The target is an XRE family transcriptional regulator from Lacticaseibacillus.

Target sequence: MLLSGEQIKQLRNARRISQVDLSRATGLSASLISSYEAGTRNVTQEASDKIAIAFNGITPINPAERTQTADLDDDKTLVKMNGIPLMPAEKALLKALAKAMLDQRK

Starting antibody Fv, numbered sequentially along each chain: VH: QVQLQQWGAGLLKPSETLSLTCAVYGGSFSNFIDSWIRQPPGKGLEWIGEIHQSGDPDYNPSLKSRVTMSVDTSKNQFSLKVSSVTAADTAVYFCARLNVDDPSYYVWGKGTTVTVSS VL: QSVLTQPPSASGTPGQRVSISCSGSSSNIGGNAVWWYQQLPGTAPKLLIFQNDKRPSGVPDRFSGSKSGTSASLAISGLRSEDEADYYCAAYDDDLDMRVFGTGTKVTVL

Folding the sequences together gives this model.
Amino acid sequence: MLLSGEQIKQLRNARRISQVDLSRATGLSASLISSYEAGTRNVTQEASDKIAIAFNGITPINPAERTQTADLDDDKTLVKMNGIPLMPAEKALLKALAKAMLDQRK
Amino acid sequence: QVQLQQWGAGLLKPSETLSLTCAVYGGSFSNFIDSWIRQPPGKGLEWIGEIHQSGDPDYNPSLKSRVTMSVDTSKNQFSLKVSSVTAADTAVYFCARLNVDDPSYYVWGKGTTVTVSS
Amino acid sequence: QSVLTQPPSASGTPGQRVSISCSGSSSNIGGNAVWWYQQLPGTAPKLLIFQNDKRPSGVPDRFSGSKSGTSASLAISGLRSEDEADYYCAAYDDDLDMRVFGTGTKVTVL
């Protein structure tokens, strides 16, 4: 099955890997992978086969599990009230309160 | 709006090294390829090469022995060097950045006129 | 020598349709997508058509691209004086291992 550049982009994004990561996994150059995705070169059958094998070894991220939850303890989670982001110190206080409340449950 | 600004020495003597820099302003693409293209006076366009944001280049084979490209992602800049210039290297040099995720965004600099004297 | 050949010039009066051919081979247009650039006098090239027939936002729909076999065509319908420019096709060439540009076509509005 011959992958298209658009399919390569879609499958790579579903796995949250970079073109450099795919380059390492396939042995194809990052320039070549980018050319495929941008549509400036057509994908060869040999390259398609290598890319398909690499994708089979990498599990996609399930988007349904990500849409309904946030982890307050994740430093990258942006927390807002009324559209205003909390300062780091304010988020830390909220995390401490949440931990205390959870500890009391058990 | 993404904009490109380019600079470098415009007048060279034979055997010198051409050095051009291109800076990208007004935003960034998360996936990009940077290119250099030149146009001799009154003539068409010639691809010099391109470089992936990781630093992986691809050069015009006829120029490859004299060409070096680099990317500095921290400064949002990329550069071109052409060694051992001759009169045949006289041209307007354009830099360009392609958005790999949406190739309808292919932004070009205004060009730098390079003249190699006799 | 360019491996993509275009007519050196094309002309029309305002409102007419002008077509620009781009002749290549199996190693370039036959296997890879064609891109078109507009270069207004004294300016940098601008992407006009990408991936054979797609228009970037801001390019009027009177510009259209097509590809058949080893040849491509750019059509300008409803020609306007502001369309007076040089037009270049481009494609990757698998044999040369490089991107190639066409010889260029100067469009004149009469």
């Amino acid at each position: 099955m011959l992958l298209s550049g658009e399919q390569i982009k879609q499958l790579r994004n579903a796995r949250r890997i970079s073109q450099v990561d795919l380059s390492r996994a396939t042995g194809l150059s990052a320039s070549l992978i980018s050319s495929y995705e941008a549509g400036t070169r057509n994908v060869t059958q040999e390259a398609s086969d290598k890319i398909a094998i690499a994708f089979n070894g990498i599990t996609p991220i399930n988007p349904a599990e990500r849409t309904q939850t946030a982890d307050l303890d994740d430093d990258k989670t942006l927390v807002k009230m009324n559209g205003i982001p909390l300062m780091p110190a304010e988020k830390a206080l909220l995390k401490a309160l949440a931990k205390a409340m959870l500890d009391q449950r058990k | 709006q993404v904009q490109l600004q380019q600079w470098g020495a415009g007048l060279l003597k034979p055997s010198e090294t051409l050095s051009l820099t291109c800076a990208v302003y007004g935003g960034s693409f998360s996936n990009f390829i940077d290119s250099w293209i030149r146009q001799p006076p009154g003539k068409g366009l010639e691809w010099i090469g391109e470089i992936h944001q990781s630093g992986d280049p691809d050069y015009n084979p006829s120029l490859k022995s004299r060409v070096t490209m680099s990317v500095d992602t921290s400064k949002n800049q990329f550069s071109l060097k052409v060694s051992s210039v001759t009169a045949a290297d006289t041209a307007v040099y354009f830099c360009a950045r392609l958005n790999v995720d949406d190739p309808s965004y292919y932004v070009w600099g205004k060009g730098t006129t390079v003249t190699v004297s006799s | 020598q360019s491996v993509l050949t275009q007519p050196p010039s094309a002309s029309g009066t305002p409102g007419q349709r002008v077509s620009i051919s781009c002749s290549g081979s199996s190693s370039n247009i036959g296997g890879n997508a064609v891109w078109w650039y507009q270069q207004l006098p004294g300016t940098a090239p601008k992407l006009l058509i990408f991936q054979n027939d797609k228009r970037p936002s801001g390019v009027p729909d009177r510009f259209s691209g097509s590809k058949s076999g080893t040849s491509a065509s750019l059509a300008i319908s409803g020609l306007r004086s502001e369309d007076e420019a040089d037009y270049y096709c481009a494609a990757y060439d698998d044999d040369l291992d490089m991107r190639v540009f066409g010889t260029g076509t100067k469009v004149t509005v009469l």

All structures and binding effects here are computed estimates that await experimental confirmation.

With heavy Val100His in place, predicted binding falls relative to the starting design. In CDR-H3, valine rests against target Ser34, whereas histidine lies against target Gln19 and Glu37 and hydrogen-bonds to both. Heavy His52 loses its bond to target Ser34, and heavy Pro103 leaves target Ala38, suggesting that the larger side chain disturbs more than it adds.

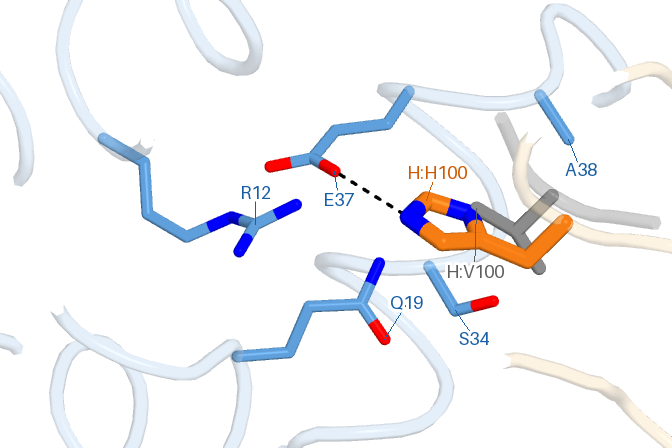
Heavy Val100His (old side chain gray, new orange) is shown with target Gln19, Ser34, Glu37 and Ala38 (blue). Dashes in these pictures mark polar contacts in a single prediction; the discussion ignores those that don't recur across predictions.

Per the model, binding after heavy Asn31Tyr moves upward, and this design becomes the running best. The CDR-H1 asparagine only grazes target Arg12 and Gln19. Tyrosine hydrogen-bonds to target Arg12 and lies against it, Ser18 and Gln19, so its ring probably fills underused space. The heavy Val100 backbone gains a bond to target Lys9, although target Ser34 loses its bond to heavy His52 and its contact with heavy Val100.

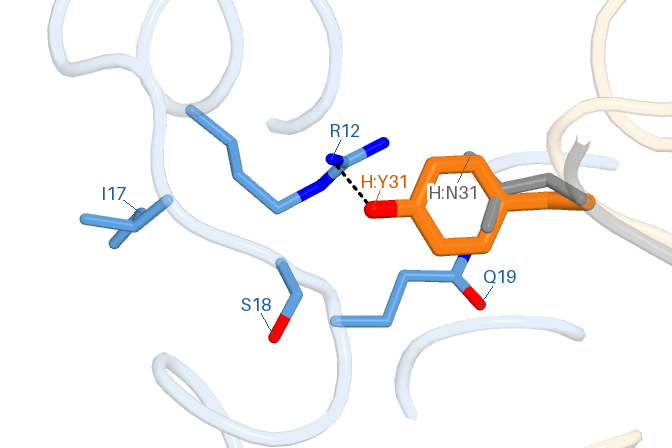
Heavy Asn31Tyr is shown with target Arg12, Ser18 and Gln19.

Our calculations indicate that heavy Ser30Thr, Tyr31Glu and Asp56Glu together disfavor complex formation. Heavy position 30 makes no lasting contact either way. Heavy Glu31 forms a salt bridge with target Arg12, but gives up much of the ring's packing and approaches the like charge of target Glu37. In CDR-H2, heavy Glu56 retains the bonds to the backbone of target Ala30 and Ser31. The lost ring is a plausible cause, though no change is isolated.

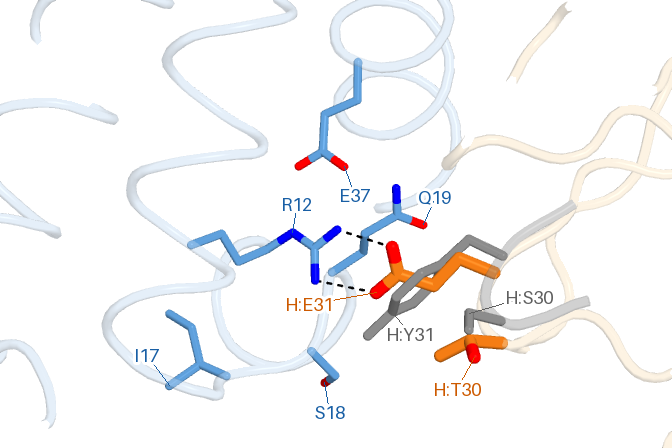
Heavy Tyr31Glu and Ser30Thr are shown with target Arg12, Gln19 and Glu37.

The design bearing heavy Pro57Gly and light Asp94Lys is predicted to bind about as well as the running best, which is retained. Glycine removes a faint CDR-H2 contact with target Ser31, and light position 94, in CDR-L3, engages the target with neither residue. Heavy His52 regains its bond to target Ser34, perhaps offsetting bonds lost from heavy Asp56 to the target Ser31 backbone and from light Arg99 to target Ser35.

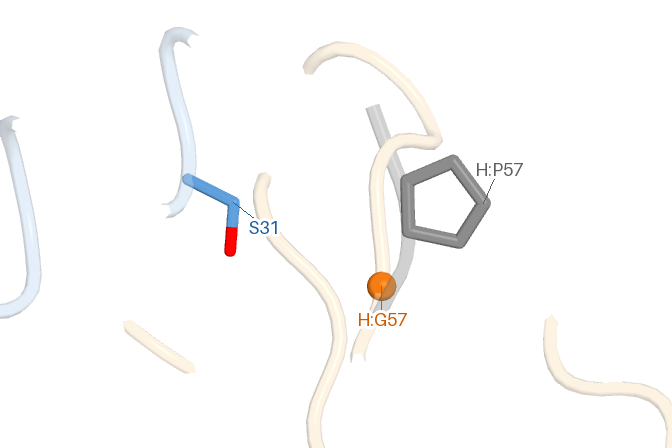
Heavy Pro57Gly is shown with target Ser31.

For light Asp94Glu, the computed verdict is inconsequential, and the change is not kept. The longer acid forms a salt bridge with target Arg41 that aspartate does not make here. The cost of shedding water and ordering a flexible side chain may cancel the attraction.

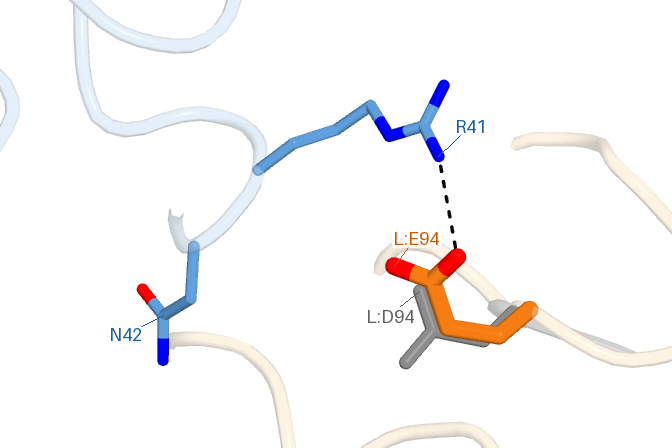
Light Asp94Glu is shown with target Arg41 and Asn42.

With heavy Asp56Leu in place, predicted binding falls sharply. Aspartate hydrogen-bonds to the backbone of target Ala30 and Ser31, whereas leucine merely leans on target Ser29. Heavy Asp58 picks up a bond to target Ser31, but heavy Glu50 loses one to target Ser35. A bulky nonpolar group seems poorly suited to this polar spot at the start of a helix.

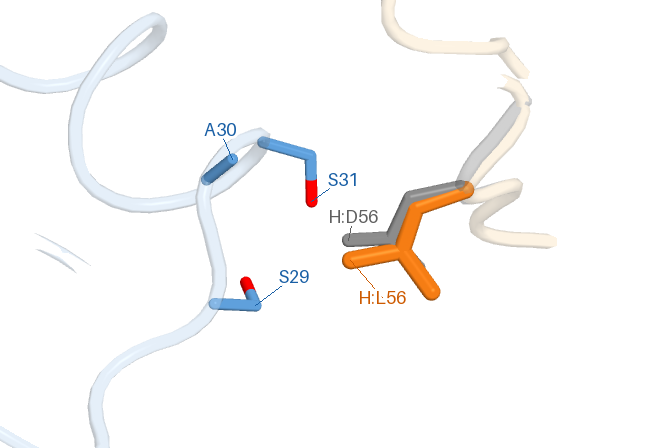
Heavy Asp56Leu is shown with target Ser29, Ala30 and Ser31, the old binder overlaid on the new pose.

Modelled binding after heavy Leu98Tyr and light Asp94Asn moves steeply downward. Heavy Leu98 brushes target Ala38 and Thr40, while neither new residue holds a contact. The heavy Val100 backbone loses its bond to target Lys9, and light Arg99 loses those to target Ser35 and the Thr40 backbone. The larger ring may displace its neighbors, but the two changes cannot be separated.

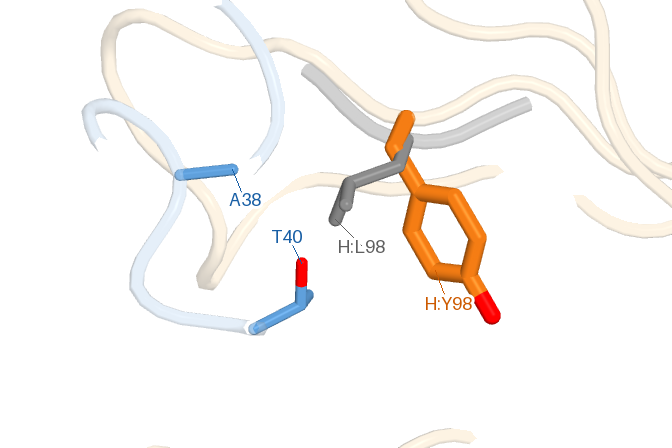
Heavy Leu98Tyr is shown with target Ala38 and Thr40.

Our calculations indicate that heavy Tyr31Leu with light Tyr92Lys strongly disfavors complex formation. Each tyrosine had supplied packing and a hydrogen bond to a target arginine, heavy Tyr31 to Arg12 and light Tyr92, in CDR-L3, to Arg41. The variant cannot be placed reliably on the target, so there are no new contacts to explain the result.

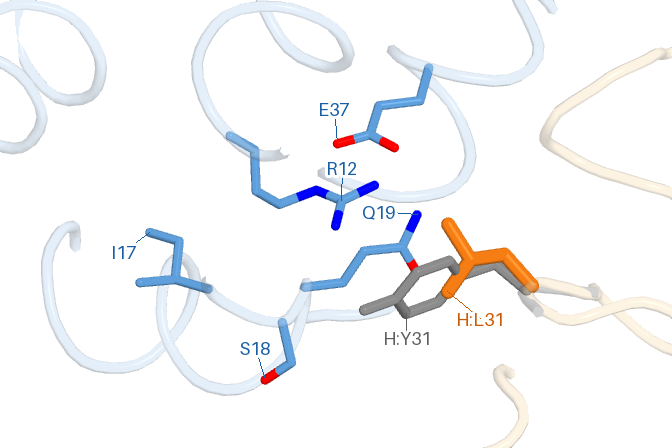
Heavy Tyr31Leu is overlaid on the earlier design's pose, with target Arg12, Ser18 and Gln19.

The design bearing light Gly31Ala and Asn32Glu is expected to bind better than the running best, and replaces it. In CDR-L1, alanine makes a backbone hydrogen bond with target Asn42, which glycine only skimmed in the previous best. Glutamate preserves asparagine's bond to the target Asn42 backbone and also settles against target Arg41. A firmer loop and an acid near arginine could both contribute.

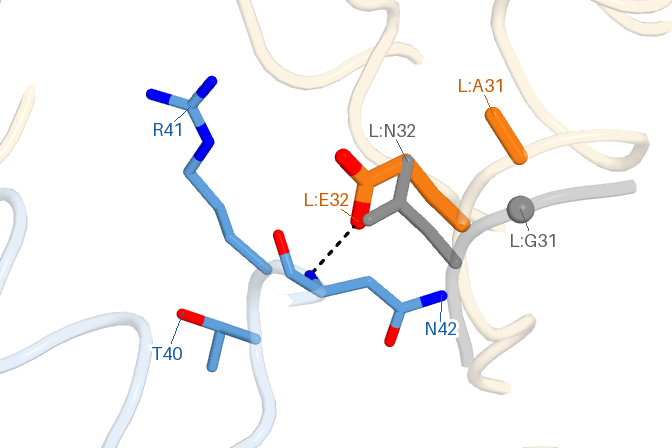
Light Asn32Glu and Gly31Ala are shown with target Thr40, Arg41 and Asn42.

For light Gln51Ser, the predicted effect is negligible, and glutamine stays. Shortening this CDR-L2 side chain trades a hydrogen bond to the target Ala38 backbone for a glancing contact with target Gly39, implying that the bond contributes little.

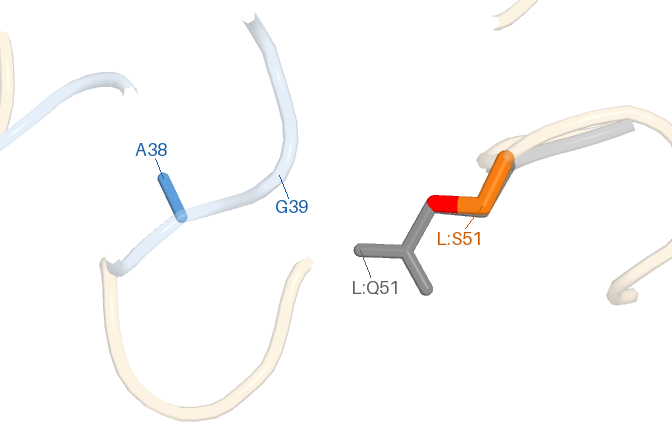
Light Gln51Ser is shown with target Ala38 and Gly39.

With heavy Asp56Glu and light Arg99His in place, predicted binding stays about level, and the running best stands. Glutamate keeps aspartate's bonds to target Ala30 and Ser31 and adds contact with target Ser29. In CDR-L3, histidine gives up arginine's bonds to target Ser35 and Thr40. Either those bonds are worth little or the changes compensate for each other.

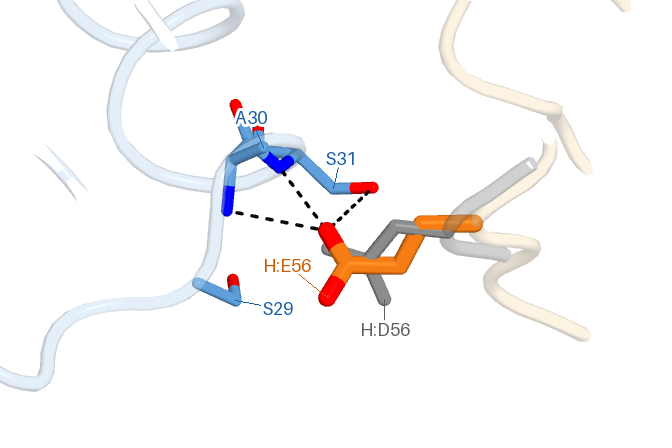
Heavy Asp56Glu is shown with target Ser29, Ala30 and Ser31.

Per the model, binding after heavy Tyr31Arg and Asp56Gly moves neither up nor down appreciably, and neither change is kept. Arginine replaces tyrosine's hold on target Arg12 and Gln19 with a salt bridge to target Glu37, close to the positive target Lys9 and Arg12. Glycine drops the bonds to target Ala30 and Ser31, while heavy His52 shifts toward target Ser34 and Ser35. The contacts do not readily explain this tolerance, which suggests that leucine's penalty at heavy position 56 involves more than lost bonds.

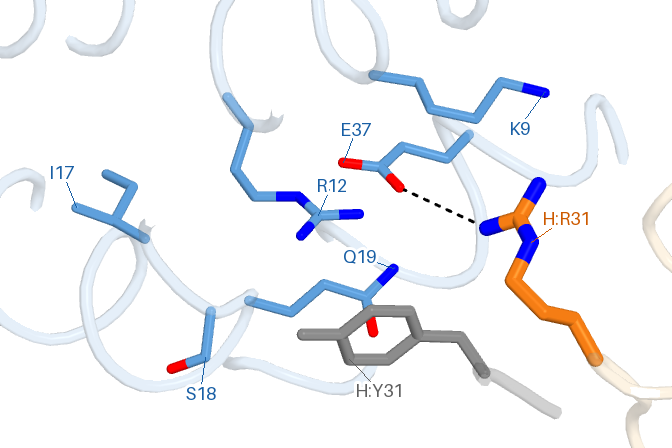
Heavy Tyr31Arg is shown with target Lys9, Arg12, Gln19 and Glu37.

Our calculations indicate that heavy Gln53Ser, heavy Asp56Glu and light Ala33Ser together favor complex formation, and all are carried forward. Heavy Ser53 just reaches target Gln19, where glutamine had no lasting contact, and light Ser33 grazes target Gly39 as well as Asn42. Heavy Glu56 keeps the side-chain bonds to target Ala30 and Ser31 and presses against the latter, which also bonds to heavy Asp58. Heavy His52 moves from target Gln19 and Ala30 to Ser34, which heavy Ile33 releases. The gain may arise from this shared rearrangement.

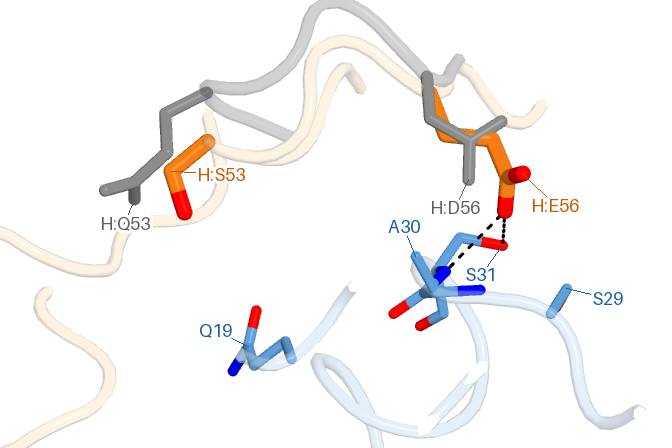
Heavy Asp56Glu and Gln53Ser are shown with target Gln19, Ala30 and Ser31, the old binder overlaid on the new pose.

For heavy Tyr31Asp, the computed verdict is detrimental. Aspartate forms salt bridges with target Lys9 and Arg12, but surrenders the ring's packing against target Arg12 and Gln19 and sits near the negative target Glu37. Heavy Pro103 also leaves target Ala38. Even with further salt bridges elsewhere, charge pairing appears not to repay these costs.

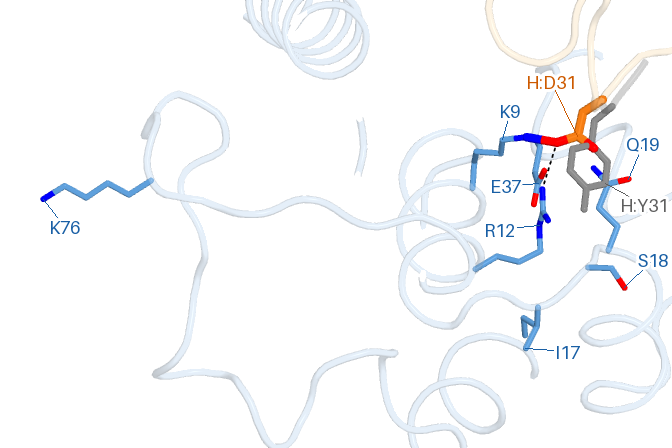
Heavy Tyr31Asp is shown with target Lys9, Arg12, Gln19 and Glu37.

The design bearing heavy Ser30Thr, heavy Tyr31Arg and light Tyr92Val is predicted to bind far worse than the running best. Heavy Thr30 stays unengaged, while heavy Arg31 bonds to target Gln19 and Glu37 but faces the like charge of target Arg12. Light Val92 touches target Arg41 without tyrosine's hydrogen bond, and bonds to target Lys9 and the Thr40 backbone disappear elsewhere. Since heavy Arg31 was tolerated in another combination, losing light Tyr92 is a plausible but unproven cause.

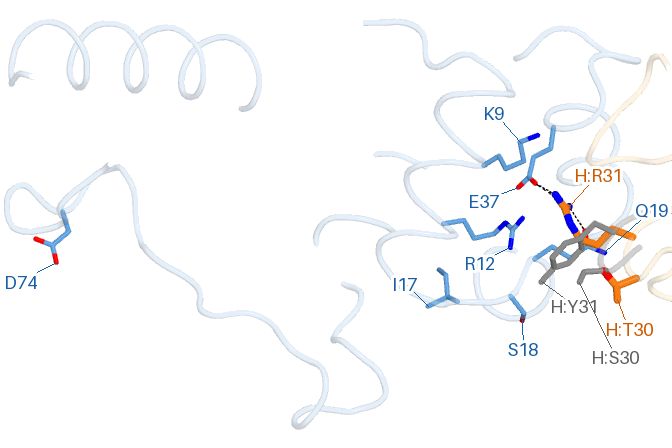
Heavy Tyr31Arg and Ser30Thr are shown with target Arg12, Gln19 and Glu37.

The overall best design carries heavy Asn31Tyr, Gln53Ser and Asp56Glu with light Gly31Ala, Asn32Glu and Ala33Ser. It is predicted to bind far better than the start, with a confidently modelled interface.

Final sequence: VH: QVQLQQWGAGLLKPSETLSLTCAVYGGSFSYFIDSWIRQPPGKGLEWIGEIHSSGEPDYNPSLKSRVTMSVDTSKNQFSLKVSSVTAADTAVYFCARLNVDDPSYYVWGKGTTVTVSS VL: QSVLTQPPSASGTPGQRVSISCSGSSSNIGAESVWWYQQLPGTAPKLLIFQNDKRPSGVPDRFSGSKSGTSASLAISGLRSEDEADYYCAAYDDDLDMRVFGTGTKVTVL

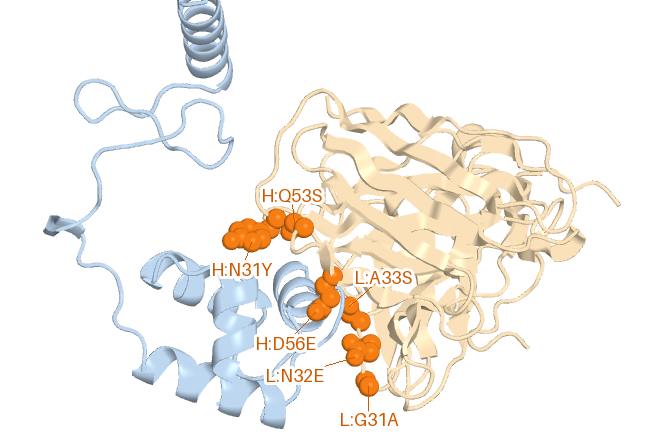
The final complex is shown with the target pale blue, the binder pale orange and side chains that differ from the start as orange spheres.

The predictions favor tyrosine at heavy position 31, covering target Arg12 and Gln19, the only gain traced to a single change. At heavy position 56 they favor an acid that accepts hydrogen bonds from the backbone of target Ala30 and Ser31, although glycine is tolerated in one pairing. Nearby, heavy His52 and Asp58 supply polar partners for target Ser34 and Ser31. The target loop from Thr40 to Asn42 is held by light Ala31, Glu32, Trp35, Tyr92, Asp94 and Arg99, with an aromatic ring and acids around target Arg41.

The predictions disfavor acids at heavy position 31, where the target presents mixed charges, as well as leucine at heavy 56 and histidine at heavy 100. Combined changes also caution against enlarging heavy Leu98 or replacing light Tyr92. Overall, they favor added packing that preserves the polar contacts of the changed residue, while an extra salt bridge alone brings no clear predicted gain.